Student: What surface does this minibinder cover? The target is a STAS domain-containing protein from Streptomyces: MTTSPDAEPHAASPSPGPRRTVRLALTGDLDHDTCGDLLRQVRLALREHEGAEELRLDCGELGAVDSMGLSTLLQIHREACRDGIGFRLDDIGPVLKRLLDLTGTYEHLHASQGPTTAADGQHP

The starting binder is: GEELKRLFREFFEMIFKTMKKLAIEKGFSPDEEEYIKKILKAMLEEFEEIIEEKIRRDDDGEKIIKLFYRFFDNFSDLLKEIIEIFKERRRRR

Structure prediction before any mutation:
């Protein structure tokens, strides 16, 4: 149990600190040339921020995405969900959205494990 | 060239074989098979465009062959995952 008073004094004491949001901005293309780097970056970021509650990938400056890029996003989502970490894609552009719609993966990737997306409201 | 066309043909044949194998193993309905074929076709067209661009940029042939095999492995895994997502969506939670 412990504790730790020697822990971060900035943190409130009543409970172990709540998990935090890890944010990564995706810039440039996410494709066969770059997907391995993204996967490695995400894994490192989650390792550096143990206790993360949510992972957000900002897609506002994301370029083209090929099927290997999509596969990487699905893998990241799967790894986050297995660890109980919510997953979000922020600022999705029309090119990525079209790929996600074509493959039927948009709702799957947007259905994060957090309460926010549970009310996505699309429960049939 | 000619070697790349042969590689594409072999790749398409293997991917279609994999899809048919999965359809039998998973008991897919005709709607599920058609959906998967659409996704597969779109991914294969994308792959052809990527390889054609790499050739146009005068990339190393060894690099292109390695990329070909990476796409093959990726397609197998991605196809399985899309099928899983598709079935989960239909089950409702």
């Amino acid at each position: 149990m412990t504790t730790s008073p020697d822990a971060e004094p900035h943190a409130a004491s009543p409970s172990p600190g709540p998990r935090r949001t890890v944010r990564l901005a995706l810039t440039g293309d996410l494709d066969h040339d770059t997907c391995g780097d993204l996967l490695r970056q995400v894994r490192l970021a989650l390792r550096e921020h143990e206790g993360a509650e949510e992972l957000r990938l900002d897609c506002g400056e994301l370029g083209a995405v090929d099927s290997m890029g999509l596969s990487t996003l699905l893998q990241i989502h799967r790894e986050a969900c297995r660890d109980g970490i919510g997953f979000r894609l922020d600022d999705i552009g029309p090119v990525l959205k079209r790929l996600l719609d074509l493959t039927g993966t948009y709702e799957h990737l947007h259905a994060s494990q957090g309460p926010t997306t549970a009310a996505d409201g699309q429960h049939p | 060239g000619e070697e790349l066309k042969r590689l594409f043909r072999e790749f398409f044949e293997m991917i279609f074989k994999t899809m048919k194998k999965l359809a039998i193993e998973k008991g897919f309905s005709p709607d599920e098979e058609e959906y998967i074929k659409k996704i597969l076709k779109a991914m294969l067209e994308e792959f052809e465009e990527i390889i054609e661009e790499k050739i146009r940029r005068d990339d190393d042939g060894e690099k292109i062959i390695k990329l070909f095999y990476r796409f093959f492995d990726n397609f197998s895994d991605l196809l399985k995952e899309i099928i899983e997502i598709f079935k989960e969506r239909r089950r409702r939670r």

Tutor: Its second and third helices cover the target's loops around H32 and D66, the helix from S67 to R78, and the stretch from L102 to H108. All structures and outcomes here are computed predictions, untested by experiment.

Student: What does the binder substitution A42H do? The alanine rests against target L102.

Tutor: It is predicted to strengthen binding and becomes the current lead. Histidine keeps that contact, perhaps covering the leucine more fully. Binder Y35 gains a hydrogen bond to the target's L102 backbone, while binder K54 loses one to target H32.

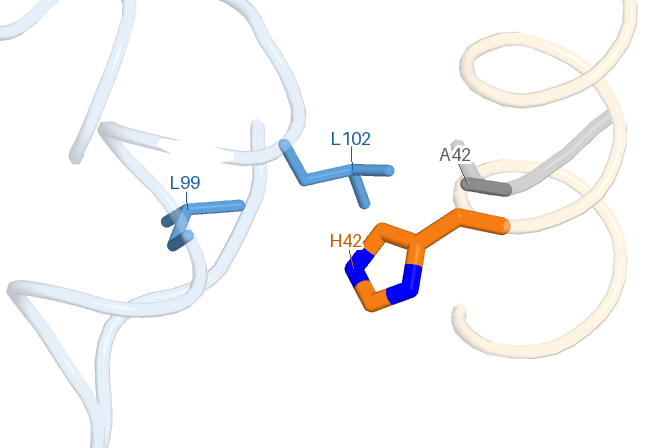
A42H near target L99 and L102, with the old side chain gray, the new one orange and target residues blue. These views use one predicted model apiece and draw its polar contacts as dashes; only those that persist from model to model count as bonds in the text.

Student: And Y35S+N74Q? Y35 hydrogen-bonds to the backbone of target L102 and G104, while N74 touches target M68 and bonds to S71.

Tutor: This candidate is predicted to weaken binding. Serine makes no lasting contact, and glutamine keeps M68 but loses the S71 bond. Side-chain length may matter at either position.

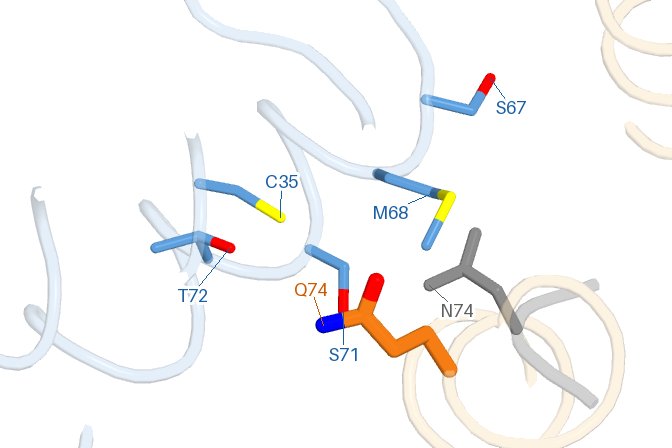
N74Q beside target S67, M68 and S71.

Student: What about Y35R+L78D? Y35 has those backbone bonds, and binder L78 lies against target S67 and L70.

Tutor: The pair is predicted to be very harmful, leaving no reliable placement for the binder. Burying a charge beside a leucine could be costly, though the arginine may contribute too.

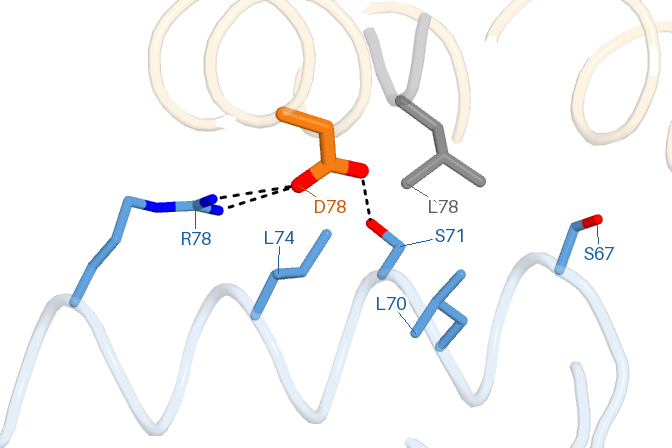
L78D near target S67, L70 and S71.

Student: I39 sits against target T103. How does I39W fare?

Tutor: It is predicted to destabilize the complex severely, and the binder's position becomes uncertain. Tryptophan is probably too bulky for this spot.

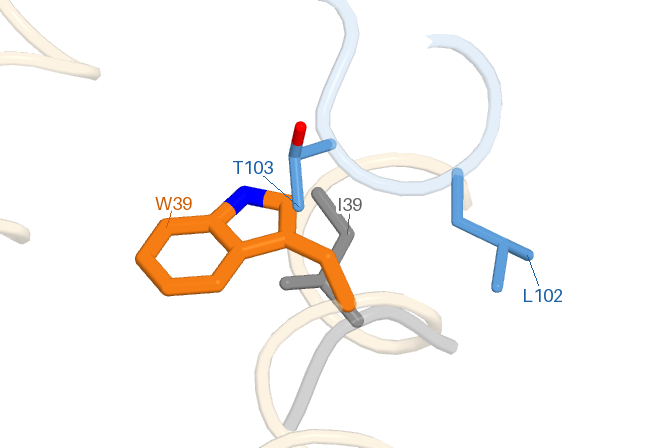
I39W beside target L102 and T103.

Student: Take F75N+I85N. F75 grazes target S67, and I85 leans on target H108.

Tutor: Predicted binding is much weaker, with no trustworthy arrangement of the two chains. Both substitutions make nonpolar side chains polar, which might disrupt the interface or the binder's own packing.

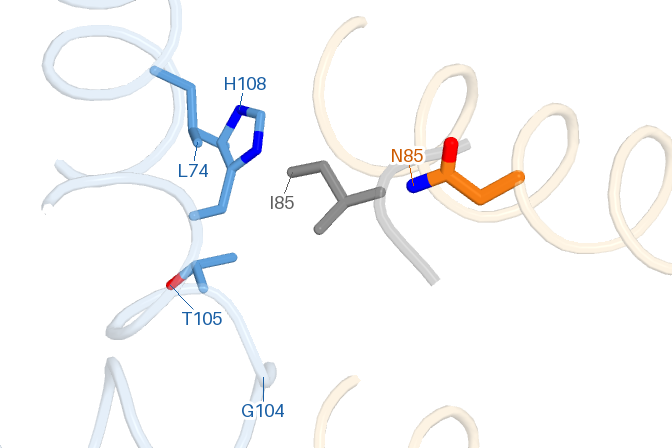
I85N near target T105 and H108, with the candidate overlaid on the earlier design's pose.

Student: How about F71Y+F72A? F71 contacts target H32 and M68, while F72 has no regular partner on the target.

Tutor: Together they are predicted to stabilize the complex, so the current lead takes both. Y71 retains those contacts, packs against target D66, and hydrogen-bonds to H32 and D66. A72 stays off the target, and binder Y35 and E46 lose their bonds to its backbone. A ring with a hydroxyl plausibly suits this partly polar patch, but its effect isn't separated from the alanine's.

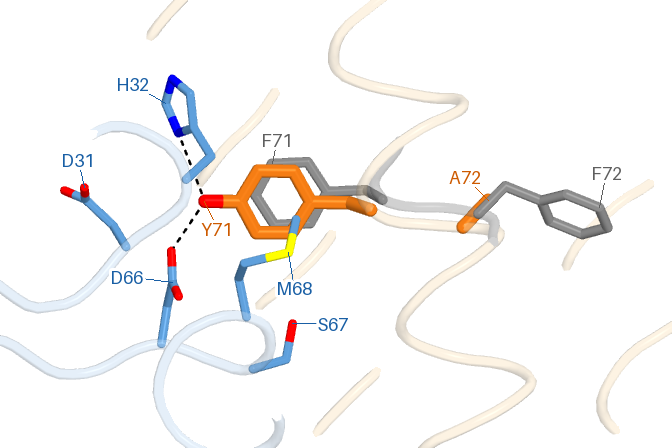
F71Y+F72A with target H32, D66 and M68.

Student: Binder L67 also touches target H32. What happens with L67Y?

Tutor: The prediction is weaker binding. The tyrosine adds contact with target M68, and binder Y35 and E46 regain backbone bonds. However, binder Y71 loses its packing on H32 and its hold on D66, suggesting that the new ring crowds it.

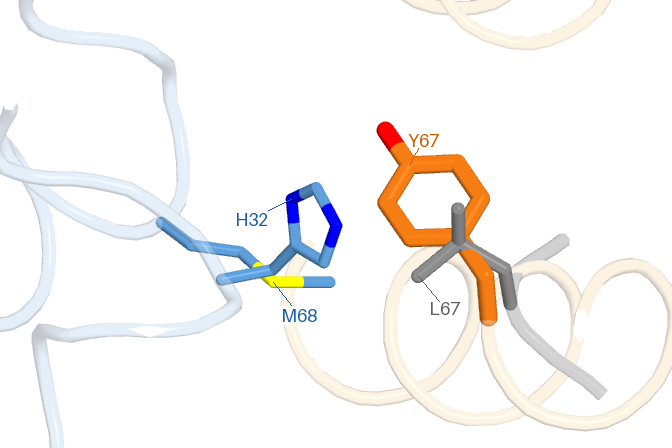
L67Y beside target H32 and M68.

Student: And L78I+E81R? Binder L78 meets target S67 and L70, while E81 touches target L74 and forms a salt bridge with target R78.

Tutor: This is predicted to be highly harmful, and no dependable binding mode emerges. Arginine facing arginine probably turns attraction into repulsion, though isoleucine's different branching could also fit poorly.

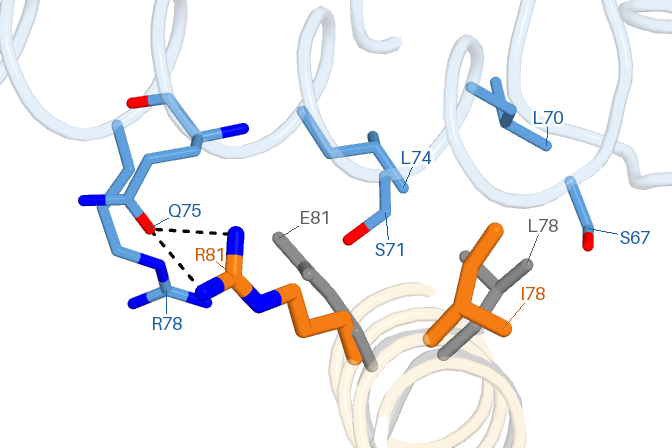
L78I+E81R near target L70, L74 and R78.

Student: What of E46M+L67M? In the current lead, E46 makes no persistent target contact, and L67 rests on target H32.

Tutor: They are predicted to weaken binding sharply. M46 reaches target S67 and L99, M67 keeps H32, and binder R89 loses a bond to the target's G104 backbone. These contacts don't readily explain so large a drop.

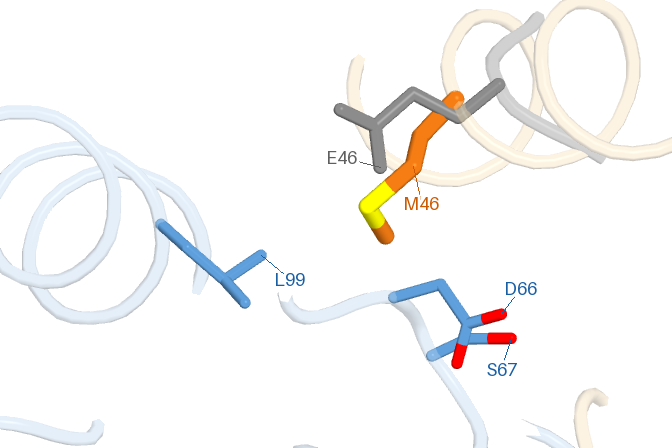
E46M near target D66, S67 and L99.

Student: Consider I82S+R92W. I82 packs against target T103, and R92 just brushes target A111.

Tutor: The complex is predicted to be much less stable. Neither new residue holds onto the target. Binder Y35 and E46 gain contacts, but binder I50 and Y71 loosen around target D66. Serine may leave a gap beside T103, though the tryptophan can't be excluded.

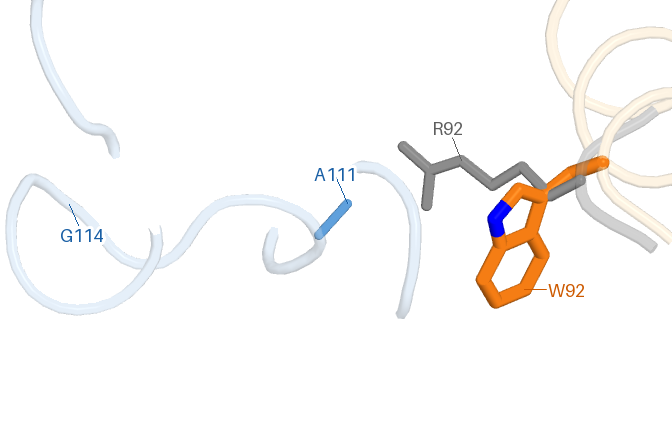
R92W near target A111 and G114.

Student: What does M43L+F75I do? M43 lies on target T103, and F75 now has no consistent target contact.

Tutor: This candidate is predicted to be helpful and becomes the current lead. Both new residues only skim target S67, but binder E46 gains a hydrogen bond to its backbone, and binder N74 bonds to that serine too. The pair may repack the helices so that these polar neighbors sit better.

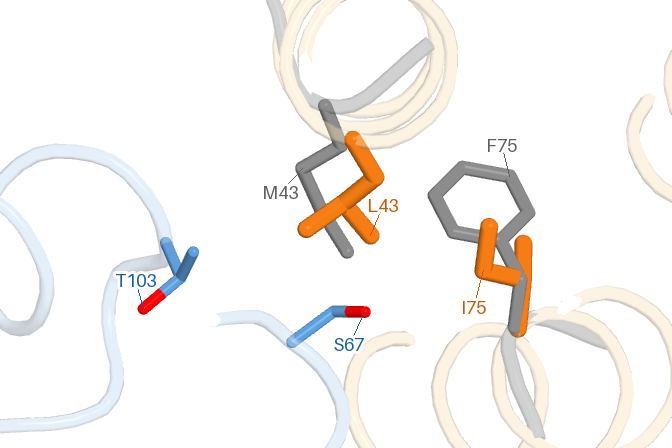
M43L+F75I with target S67 and T103.

Student: And R6K+E45G, where neither original residue engages the target?

Tutor: Predicted binding is essentially unchanged, so the current lead stays. The replacements don't engage it either, which probably explains the tolerance.

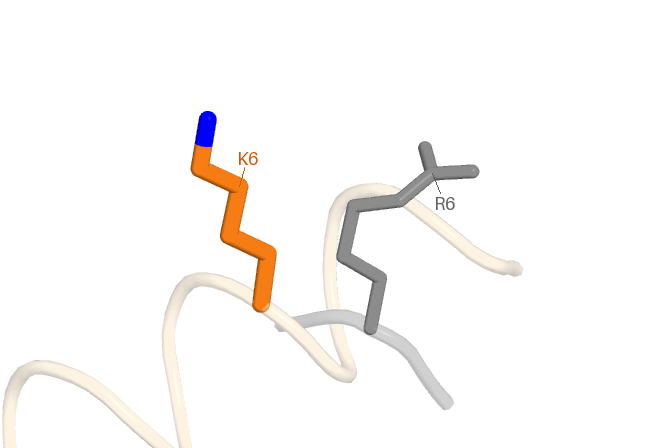
R6K, with no target residue close enough to draw.

Student: What about E2H+E52K? Both glutamates lie outside the interface.

Tutor: That is predicted to be harmless, without displacing the current lead. Neither replacement reaches the target, so charge seems to matter little there.

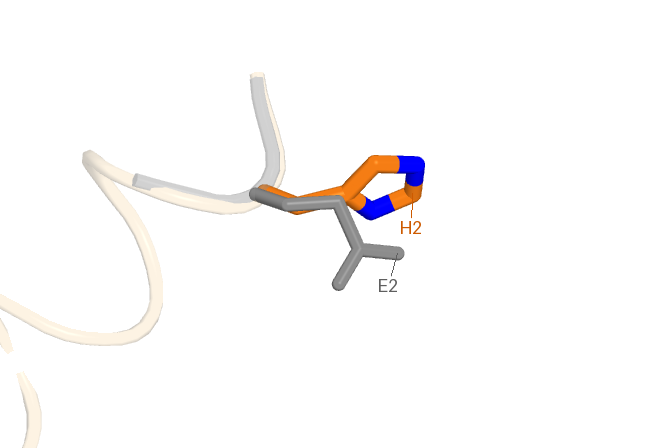
E2H, with no target residue nearby.

Student: How does G1N+K20D go? Neither the terminal glycine nor K20, in the first helix, has a target partner.

Tutor: The complex is predicted to be about as stable, and the pair isn't kept. Both positions remain clear of the target.

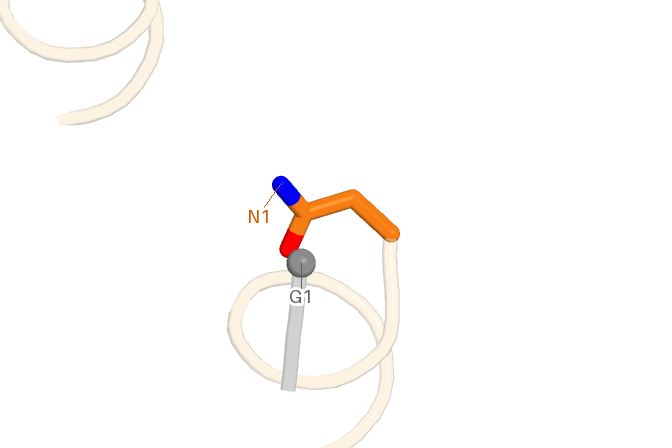
G1N, with no target residue in range.

Student: And H42A+I85Q? H42 contacts target L102, and I85 contacts target H108.

Tutor: A large loss of binding is predicted, with the binder's placement left in doubt. The starting design docks with alanine at 42, so suspicion falls on making position 85 polar, as in F75N+I85N. Neither candidate isolates that change, however.

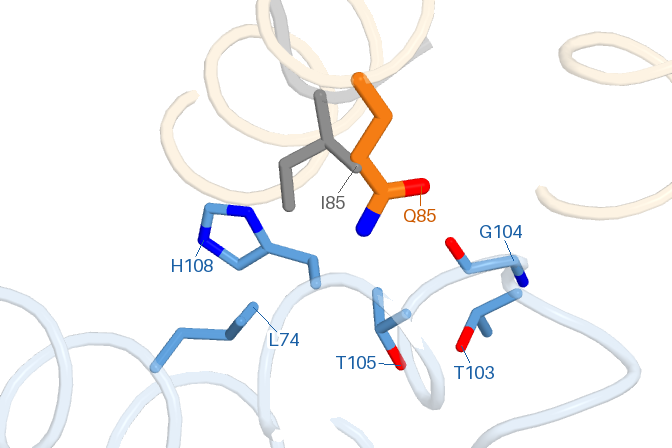
I85Q near target T105 and H108, with the candidate overlaid on the earlier design's pose.

Student: What does E46A do? E46 now packs against target D66 and hydrogen-bonds to the S67 backbone.

Tutor: It is predicted to destabilize the complex greatly. Alanine makes neither contact, and binder N74 loses its own bond to that backbone, although some packing appears elsewhere. Since the methionine candidate also fares badly, this site likely needs a polar tip as well as reach.

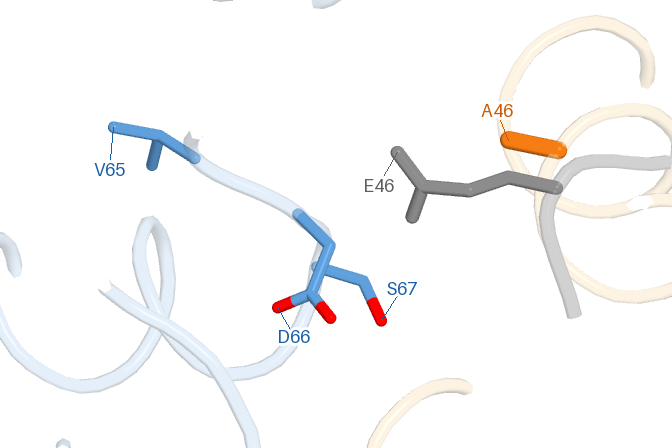
E46A beside target V65, D66 and S67.

Student: Which design comes out best?

Tutor: The one carrying A42H+M43L+F71Y+F72A+F75I, predicted to bind far better than the start, with a confidently modelled interface: GEELKRLFREFFEMIFKTMKKLAIEKGFSPDEEEYIKKILKHLLEEFEEIIEEKIRRDDDGEKIIKLFYRYADNISDLLKEIIEIFKERRRRR

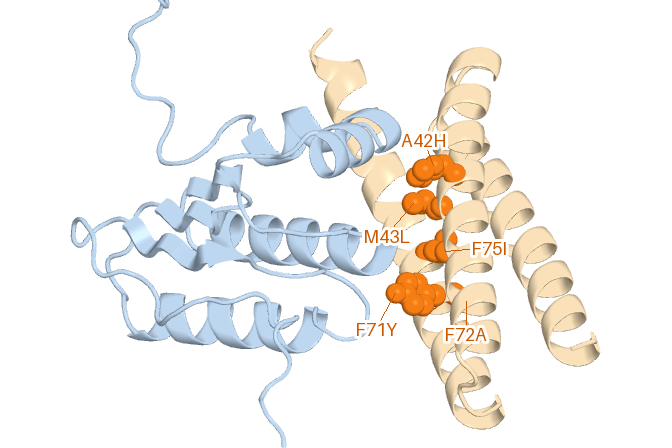
The final complex, with the target pale blue, the binder pale orange and side chains that differ from the start as orange spheres.

Student: So what does this target want from a binder?

Tutor: The predictions favor precise polar contacts around the target's H32, D66 and S67. The binder supplies these with glutamate at 46, tyrosine at 71, asparagine at 74 and arginine at 70, supported by nonpolar I50 and L67. Nearby, leucine at 43 and isoleucine at 75 are favored as a pair.

Further along, they favor histidine at 42 against target L102 and medium-sized nonpolar side chains: binder I39 and I82 on target T103, binder L78 on target L70, and binder I85 on target H108. Binder E81 complements target R78.

They argue against large rings at binder positions 39 and 67, and against removing the glutamate at 46. Polar residues at 78, 82 or 85 and a positive charge at 81 also look unfavorable, though that evidence comes only from paired substitutions.